Researcher: The target is a GreA/GreB family elongation factor from Ramlibacter: MQSFVPRPPGRIVTQTDYVHLTRLLREGGPELPGASEVELALREGVLLASSSVAPGVVTMGAQVFLVGDADEPPTQVTLVYPQDADSASGRISVLSPLGAGLFGLSVGETASWRAFGRVHSARIVSVLAKHANARGVAP

The starting nanobody is: QVQLQESGGGLVQPGGSLRLSCAASGDVSRIVSMGWYRQSPGKQRELVATIKIFGNTYHVYSVKGRFTISRENAKNAWYLQMNSLKPEDTGVYYCHAFDWDDDESWGQGTQVTVSS

Modelled complex:
Amino acid sequence: MQSFVPRPPGRIVTQTDYVHLTRLLREGGPELPGASEVELALREGVLLASSSVAPGVVTMGAQVFLVGDADEPPTQVTLVYPQDADSASGRISVLSPLGAGLFGLSVGETASWRAFGRVHSARIVSVLAKHANARGVAP
Amino acid sequence: QVQLQESGGGLVQPGGSLRLSCAASGDVSRIVSMGWYRQSPGKQRELVATIKIFGNTYHVYSVKGRFTISRENAKNAWYLQMNSLKPEDTGVYYCHAFDWDDDESWGQGTQVTVSS
Repeated sequence: MQSFVPRPPGRIVTQTDYVHLTRLLREGGPELPGASEVELALREGVLLASSSVAPGVVTMGAQVFLVGDADEPPTQVTLVYPQDADSASGRISVLSPLGAGLFGLSVGETASWRAFGRVHSARIVSVLAKHANARGVAP
Repeated sequence: QVQLQESGGGLVQPGGSLRLSCAASGDVSRIVSMGWYRQSPGKQRELVATIKIFGNTYHVYSVKGRFTISRENAKNAWYLQMNSLKPEDTGVYYCHAFDWDDDESWGQGTQVTVSS
């Protein structure tokens, strides 16, 4: 029996990520560990126009700077679609445990994920969103 | 493409009420989510409330309990009922929608002014 876990933090989801990830989950039928967490974020997250999302929100393509426990060096990852994942360059799939744990969180929040039989956590200290600021939306 | 037209803005005293309307026309069948945003003088446009195609709503903390977003499917229209208005609610209110093709539309805006 799984323990009663507090509700995950509210997720912020851009219009663009909602559309593309919803399609990914429908067409791919994903078997990956993070798929259900991402599906929940899409269902229950706060949907925003992509031009209205704050810079510190972890969106698709974002470069994310993480700090784990004391004495661990900081880690930088880039959140990508599964087909673009490459661990050697730090590009992690949104459907991986870490990627799903990060998606839609903001600077200052703590991501949690399960891997190798343990729960890991890391605080998000900065986010560089891919091109979000370069493309405003106007009528 | 979807076209959006807001109405219902105006001048109101603190504590008063207004109802904003957003009417959609064009290719409305693919709309995913609709929302209301506002822009106060000197600030960026910010979310006020959203409603997803399946009815889930969200309201930002500063308006929760005072504003209610709703939808009238027969008219392809959305509303923002604004009660207990405060001077801080003053701004231009925009209707927003996006669709499954990642296309979005904004209305032209309706002014809401709350002052004594």

Where do they meet?

Modeller: At a site made of helices and a short strand. Numbering is sequential along each chain, with no antibody scheme. The binder's CDR3 covers the helix bearing target Gln15, Tyr18 and Val19, while CDR2 and the framework lie along target Arg43 to Ala49. All structures and binding effects here are computed predictions, not experimental findings. Each mutant is built on the best design so far, the template.

Researcher: What do K52L and D102T do to affinity?

Modeller: They sharply reduce predicted affinity. In the template, CDR2's Lys52 hydrogen-bonds to the backbone of target Arg43 and Gly45, and CDR3's Asp102 to target Gln15 and Thr16. The mutant has no reliable pose, so its contacts are unknown.

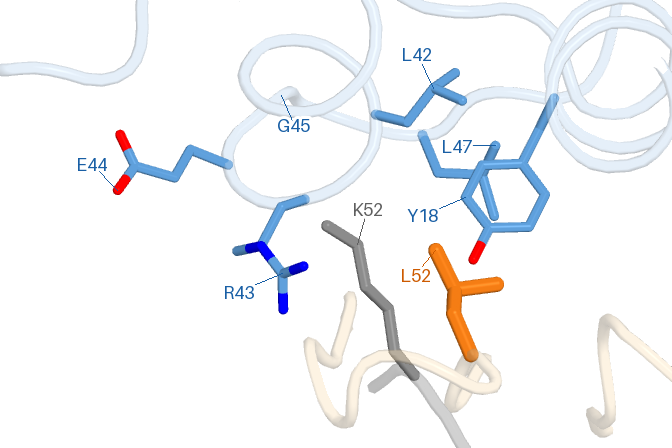
K52L near target Arg43, Gly45 and Leu47, with the old side chain gray, the new one orange and target residues blue. Throughout, dashed lines are the polar contacts of just the one model drawn; some don't hold up in repeat predictions, and the text doesn't count them.

Researcher: Does S33R with F98Y bind better or worse?

Modeller: Far worse, by prediction. CDR1's Ser33 only grazes target Leu47, while CDR3's Phe98 nestles against target Gln15, Tyr18, Val19 and Leu47. Both replacements are larger and might crowd this patch, but no dependable pose emerges.

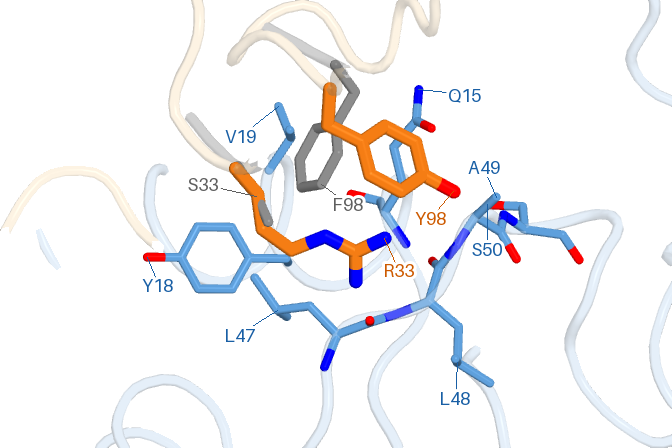
F98Y and S33R overlaid on the template's pose, near target Gln15, Tyr18 and Leu47.

Researcher: Would you expect F98L with D102W to loosen the hold?

Modeller: Yes, the modelled hold loosens greatly, leaving placement uncertain. CDR3 gives up both its Phe98 ring and the carboxylate that bonded to the target helix, and either could matter.

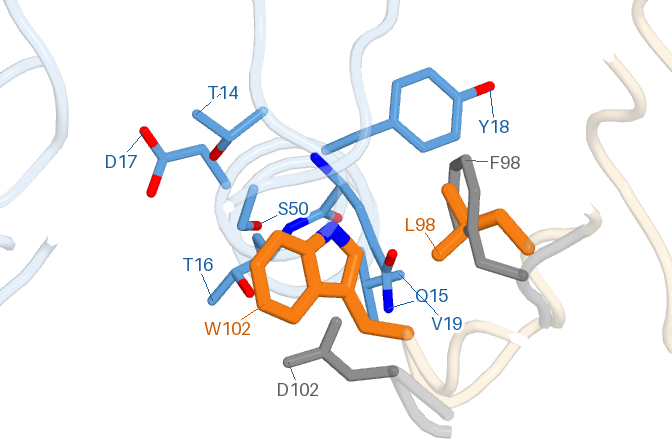
D102W and F98L overlaid on the template's pose, near target Gln15, Thr16 and Val19.

Researcher: Any benefit from D99Y with D102I?

Modeller: None, they are a large predicted liability, without a trustworthy pose. CDR3's Asp99 hardly reached target Val19. An isoleucine side chain cannot reproduce binder Asp102's hydrogen bonds, though the new tyrosine may also contribute.

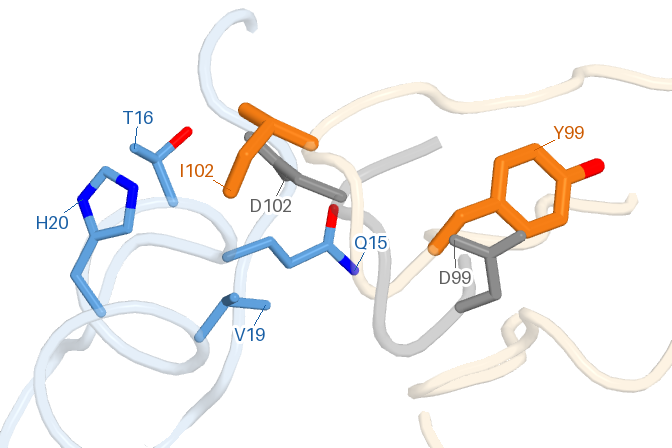
D102I and D99Y near target Gln15, Thr16, Val19 and His20.

Researcher: Where does T50I with F98Y stand?

Modeller: Far behind the template in predicted binding, with no settled pose. CDR2's Thr50 only skimmed target Leu47. F98Y has now featured in two losses, which casts suspicion on its added hydroxyl without isolating it.

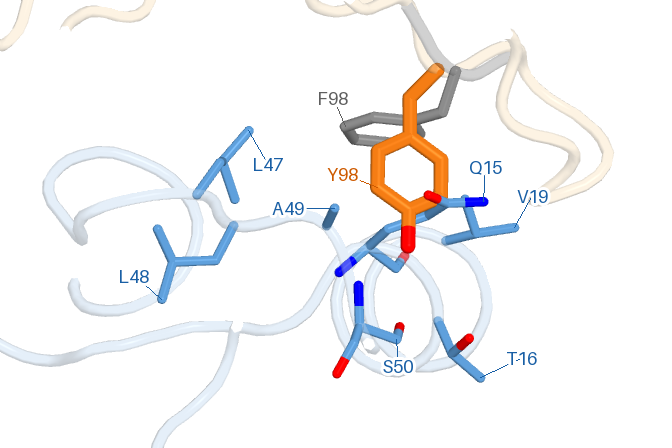
F98Y overlaid on the template's pose, near target Gln15, Val19 and Leu47.

Researcher: How do S33D and D102E affect affinity?

Modeller: Computed affinity falls steeply. Binder Asp33 gains a hydrogen bond to target Gln15, and the longer Glu102 bonds to target His20 instead of Gln15 and Thr16. The binder shifts, losing framework contacts with target Leu48, Ala49 and Ser52, apparently without enough compensation.

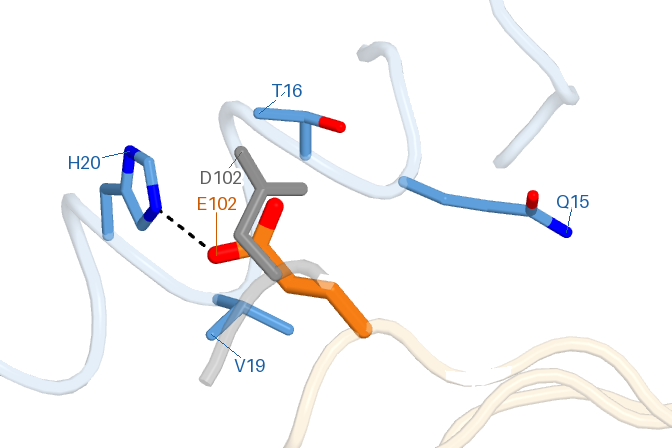
D102E near target Gln15, Thr16 and His20.

Researcher: Is a mutant with V32I, S33Y, H96N and D103N worth ordering?

Modeller: Not on the prediction, where binding drops heavily. CDR1's Val32 rested on target Tyr18 and CDR3's His96 on target Ala49, while binder Ser33 and Asp103 made only glancing contact. With four edits and no credible pose, the cause stays open.

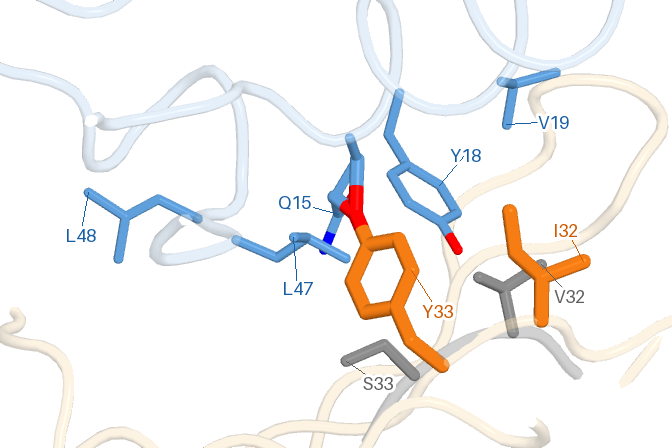
S33Y and V32I near target Gln15, Tyr18 and Leu47.

Researcher: Would Y58L with D102E loosen the hold?

Modeller: Yes, it is predicted to loosen. CDR2's Tyr58 lay against target Val46, whereas the smaller leucine finds no lasting contact. Binder Glu102 bonds to target Thr16 and His20, but binder Phe98 and Trp100 both leave target Tyr18. The lost packing may outweigh the new contacts.

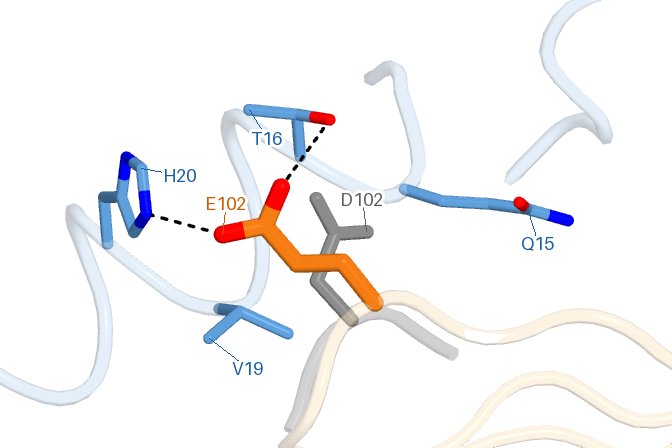
D102E near target Thr16, Val19 and His20.

Researcher: Any benefit from V32Y, K52D, Y58V and D103S together?

Modeller: No, a severe predicted penalty, and the binder cannot be placed reliably. Aspartate at binder position 52 could be repelled by the target backbone oxygens that lysine bonded to, but three other edits cloud that inference.

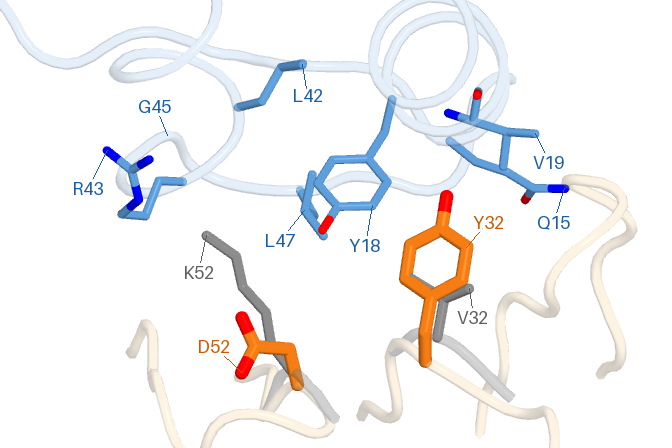
K52D and V32Y overlaid on the template's pose, near target Tyr18, Arg43 and Gly45.

Researcher: Where does K52S with D102E stand?

Modeller: Ahead in predicted binding, so it becomes the template. Binder Ser52 gives up lysine's contacts, while Glu102 leaves target Gln15 and Thr16 to touch and hydrogen-bond with His20. The pose shifts and sheds framework contacts, but binder Ser33 now bonds to target Gln15, and binder Thr50 to the backbone of target Leu47. Since D102E also appeared in losing mutants, the combination seems important, perhaps because a small serine lets CDR2 settle against the strand.

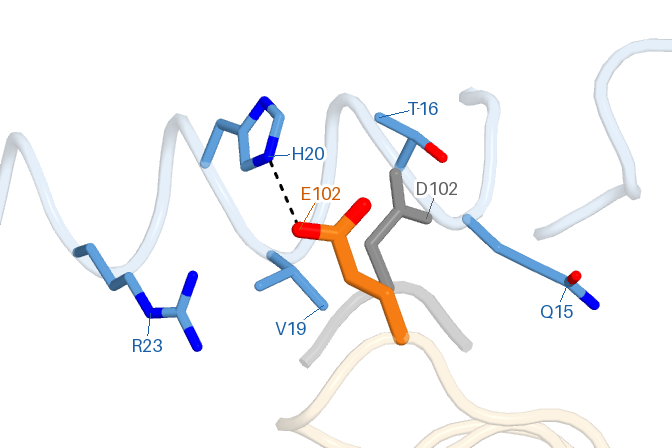
D102E near target Val19, His20 and Arg23.

Researcher: What do D99S and E102D do to affinity?

Modeller: They greatly reduce predicted affinity. Binder position 99 stays at the fringe of target Val19. Binder Asp102 keeps the hydrogen bond to target His20 but loses the packing, suggesting that glutamate's extra methylene matters, though this small contact change hardly explains so large a drop.

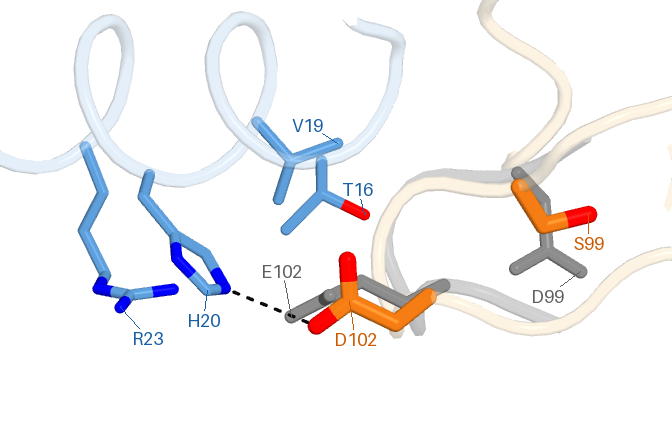
E102D and D99S near target Val19, His20 and Arg23.

Researcher: Does F98K with E102L bind better or worse?

Modeller: Much worse in the model, with no convincing pose. Lysine puts a charge where binder Phe98 leaned on target Gln15, and leucine cannot make glutamate's hydrogen bond to target His20. Either could be costly.

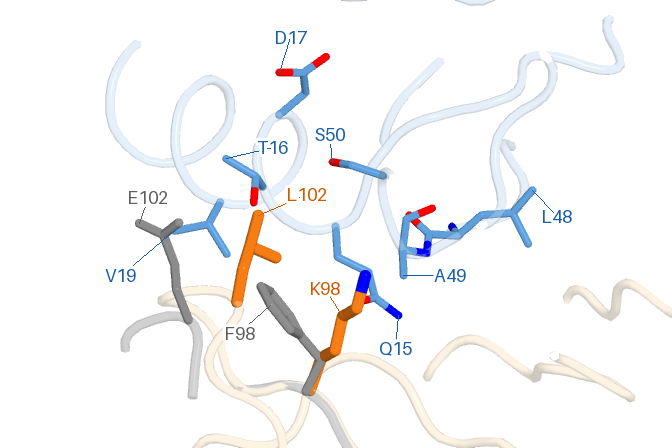
E102L and F98K overlaid on the template's pose, near target Gln15, Thr16 and Val19.

Researcher: Would T50I with Y58L weaken the grip?

Modeller: Yes, the predicted grip weakens greatly. Binder Ile50 touches target Leu48 but lacks threonine's hydroxyl, and the bond to target Leu47's backbone disappears. Binder Leu58 keeps target Val46 and trades Leu48 for Val5. Hydrophobic contact may be a poor substitute for that bond.

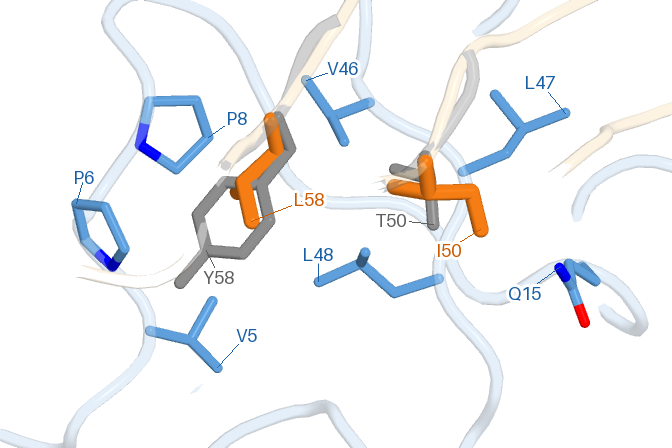
Y58L and T50I near target Val5, Val46, Leu47 and Leu48, with the template overlaid on the new pose.

Researcher: Any benefit from V32I with W100M?

Modeller: Yes, a predicted benefit, and both edits enter the template. Binder Ile32, one carbon larger, keeps target Tyr18 and also reaches Leu47. Flexible Met100 preserves tryptophan's contacts with target Tyr18, Val19, Thr22 and Arg23. A snugger hydrophobic fit is plausible, but neither edit can take sole credit.

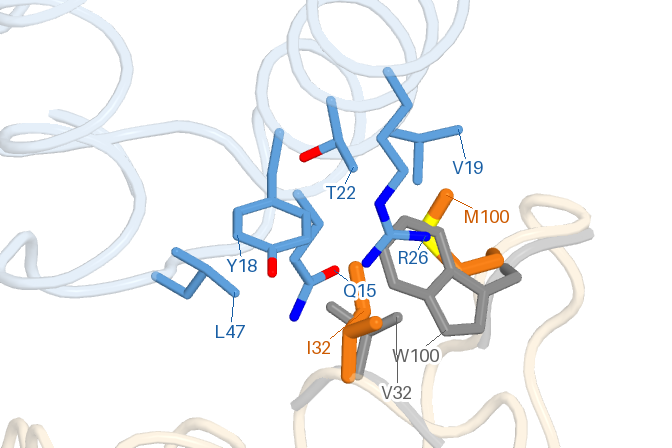
W100M and V32I near target Tyr18, Val19, Thr22 and Leu47.

Researcher: Where does I53E with N56R stand?

Modeller: About level in predicted binding, so the template stays. In CDR2, Glu53 hydrogen-bonds to target Tyr18, which isoleucine merely brushed. Arg56 replaces asparagine's bonds to the target backbone at Arg43 and Gly45 with one at Glu44, and reaches Val46. Binder Met100 loses target Tyr18, so gains and losses may cancel.

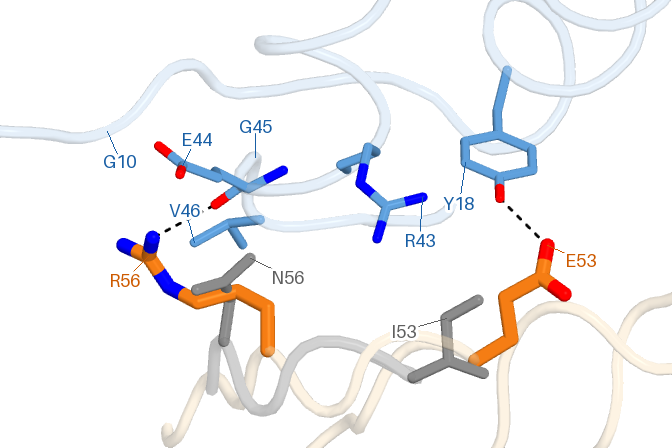
N56R and I53E near target Tyr18, Glu44, Gly45 and Val46.

Researcher: What do S33N, I53E, N56R and D99T together do to affinity?

Modeller: They raise predicted affinity, making this the template. Binder Asn33 keeps serine's bond to target Gln15 and adds one to Leu47's backbone. Binder Glu53 and Arg56 bond as in the previous mutant, Thr99 scarcely meets target Val19, and Glu102 gains a salt bridge with target Arg23. Because the CDR2 pair alone was neutral, S33N, D99T or both appear to tip the balance. Asparagine's longer reach and two-sided amide offer the clearer explanation.

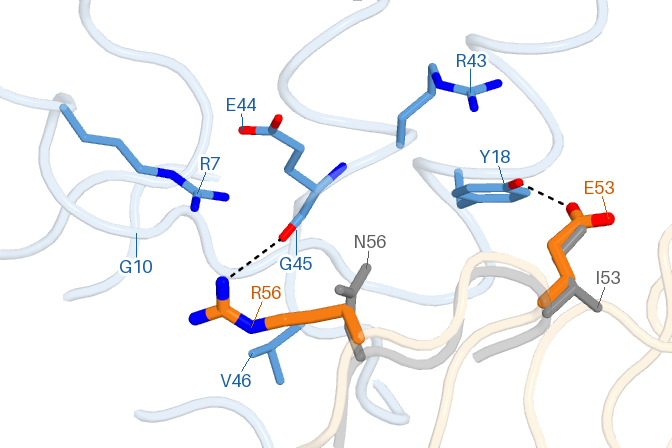
N56R and I53E near target Tyr18, Arg43, Glu44 and Val46.

Researcher: Does I32L with R56H bind better or worse?

Modeller: Far worse by prediction, so neither is kept. Binder Leu32 still touches target Tyr18. The shorter His56 touches target Glu44 but loses arginine's backbone bond there and its contacts with Gly45 and Val46. Lost reach may be responsible, although leucine's different branching could contribute.

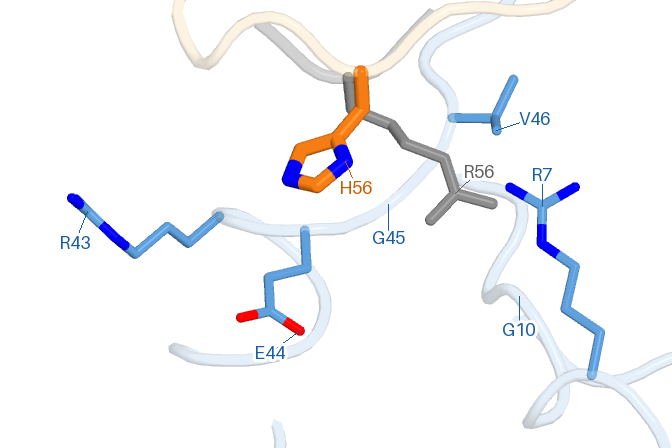
R56H near target Glu44, Gly45 and Val46.

Researcher: Which design is best overall?

Modeller: The one carrying V32I, S33N, K52S, I53E, N56R, D99T, W100M and D102E. It is predicted to bind far better than the start, with a confidently modelled interface: QVQLQESGGGLVQPGGSLRLSCAASGDVSRIINMGWYRQSPGKQRELVATISEFGRTYHVYSVKGRFTISRENAKNAWYLQMNSLKPEDTGVYYCHAFTMDEDESWGQGTQVTVSS

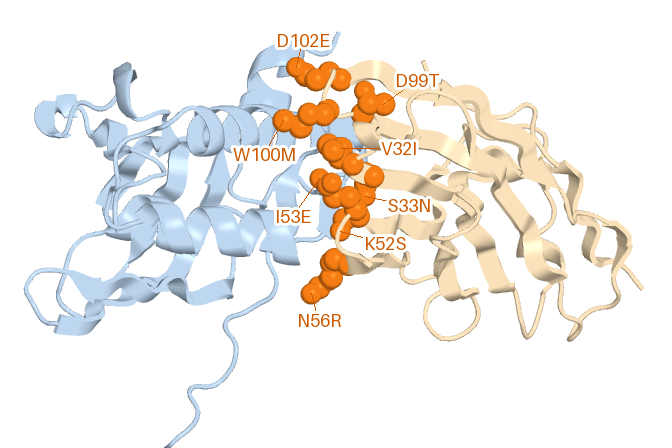
The final complex, with the target pale blue, the binder pale orange and side chains that differ from the start as orange spheres.

Researcher: So what does this target want from a binder?

Modeller: Along the strand and just before it, the predictions favor polar side chains that reach the backbone: binder Asn33 and Thr50 to target Leu47, and binder Arg56 to target Glu44. Beside them, they favor a small serine at binder position 52 and aromatic Tyr58 over target Val46 and Leu48.

On the helix, they favor hydrophobic cover, with binder Ile32 on target Tyr18, Phe98 on Gln15, and Met100 on Val19 and Thr22. Binder position 102 suits a long acidic side chain that engages target His20 and Arg23.

They argue against replacing binder Phe98, putting bulky or charged residues at 33, removing the hydroxyl at 50, shrinking 58, or using histidine at 56 or hydrophobic residues at 102. Every mutant combines edits, so these preferences are best read as a set that fits together.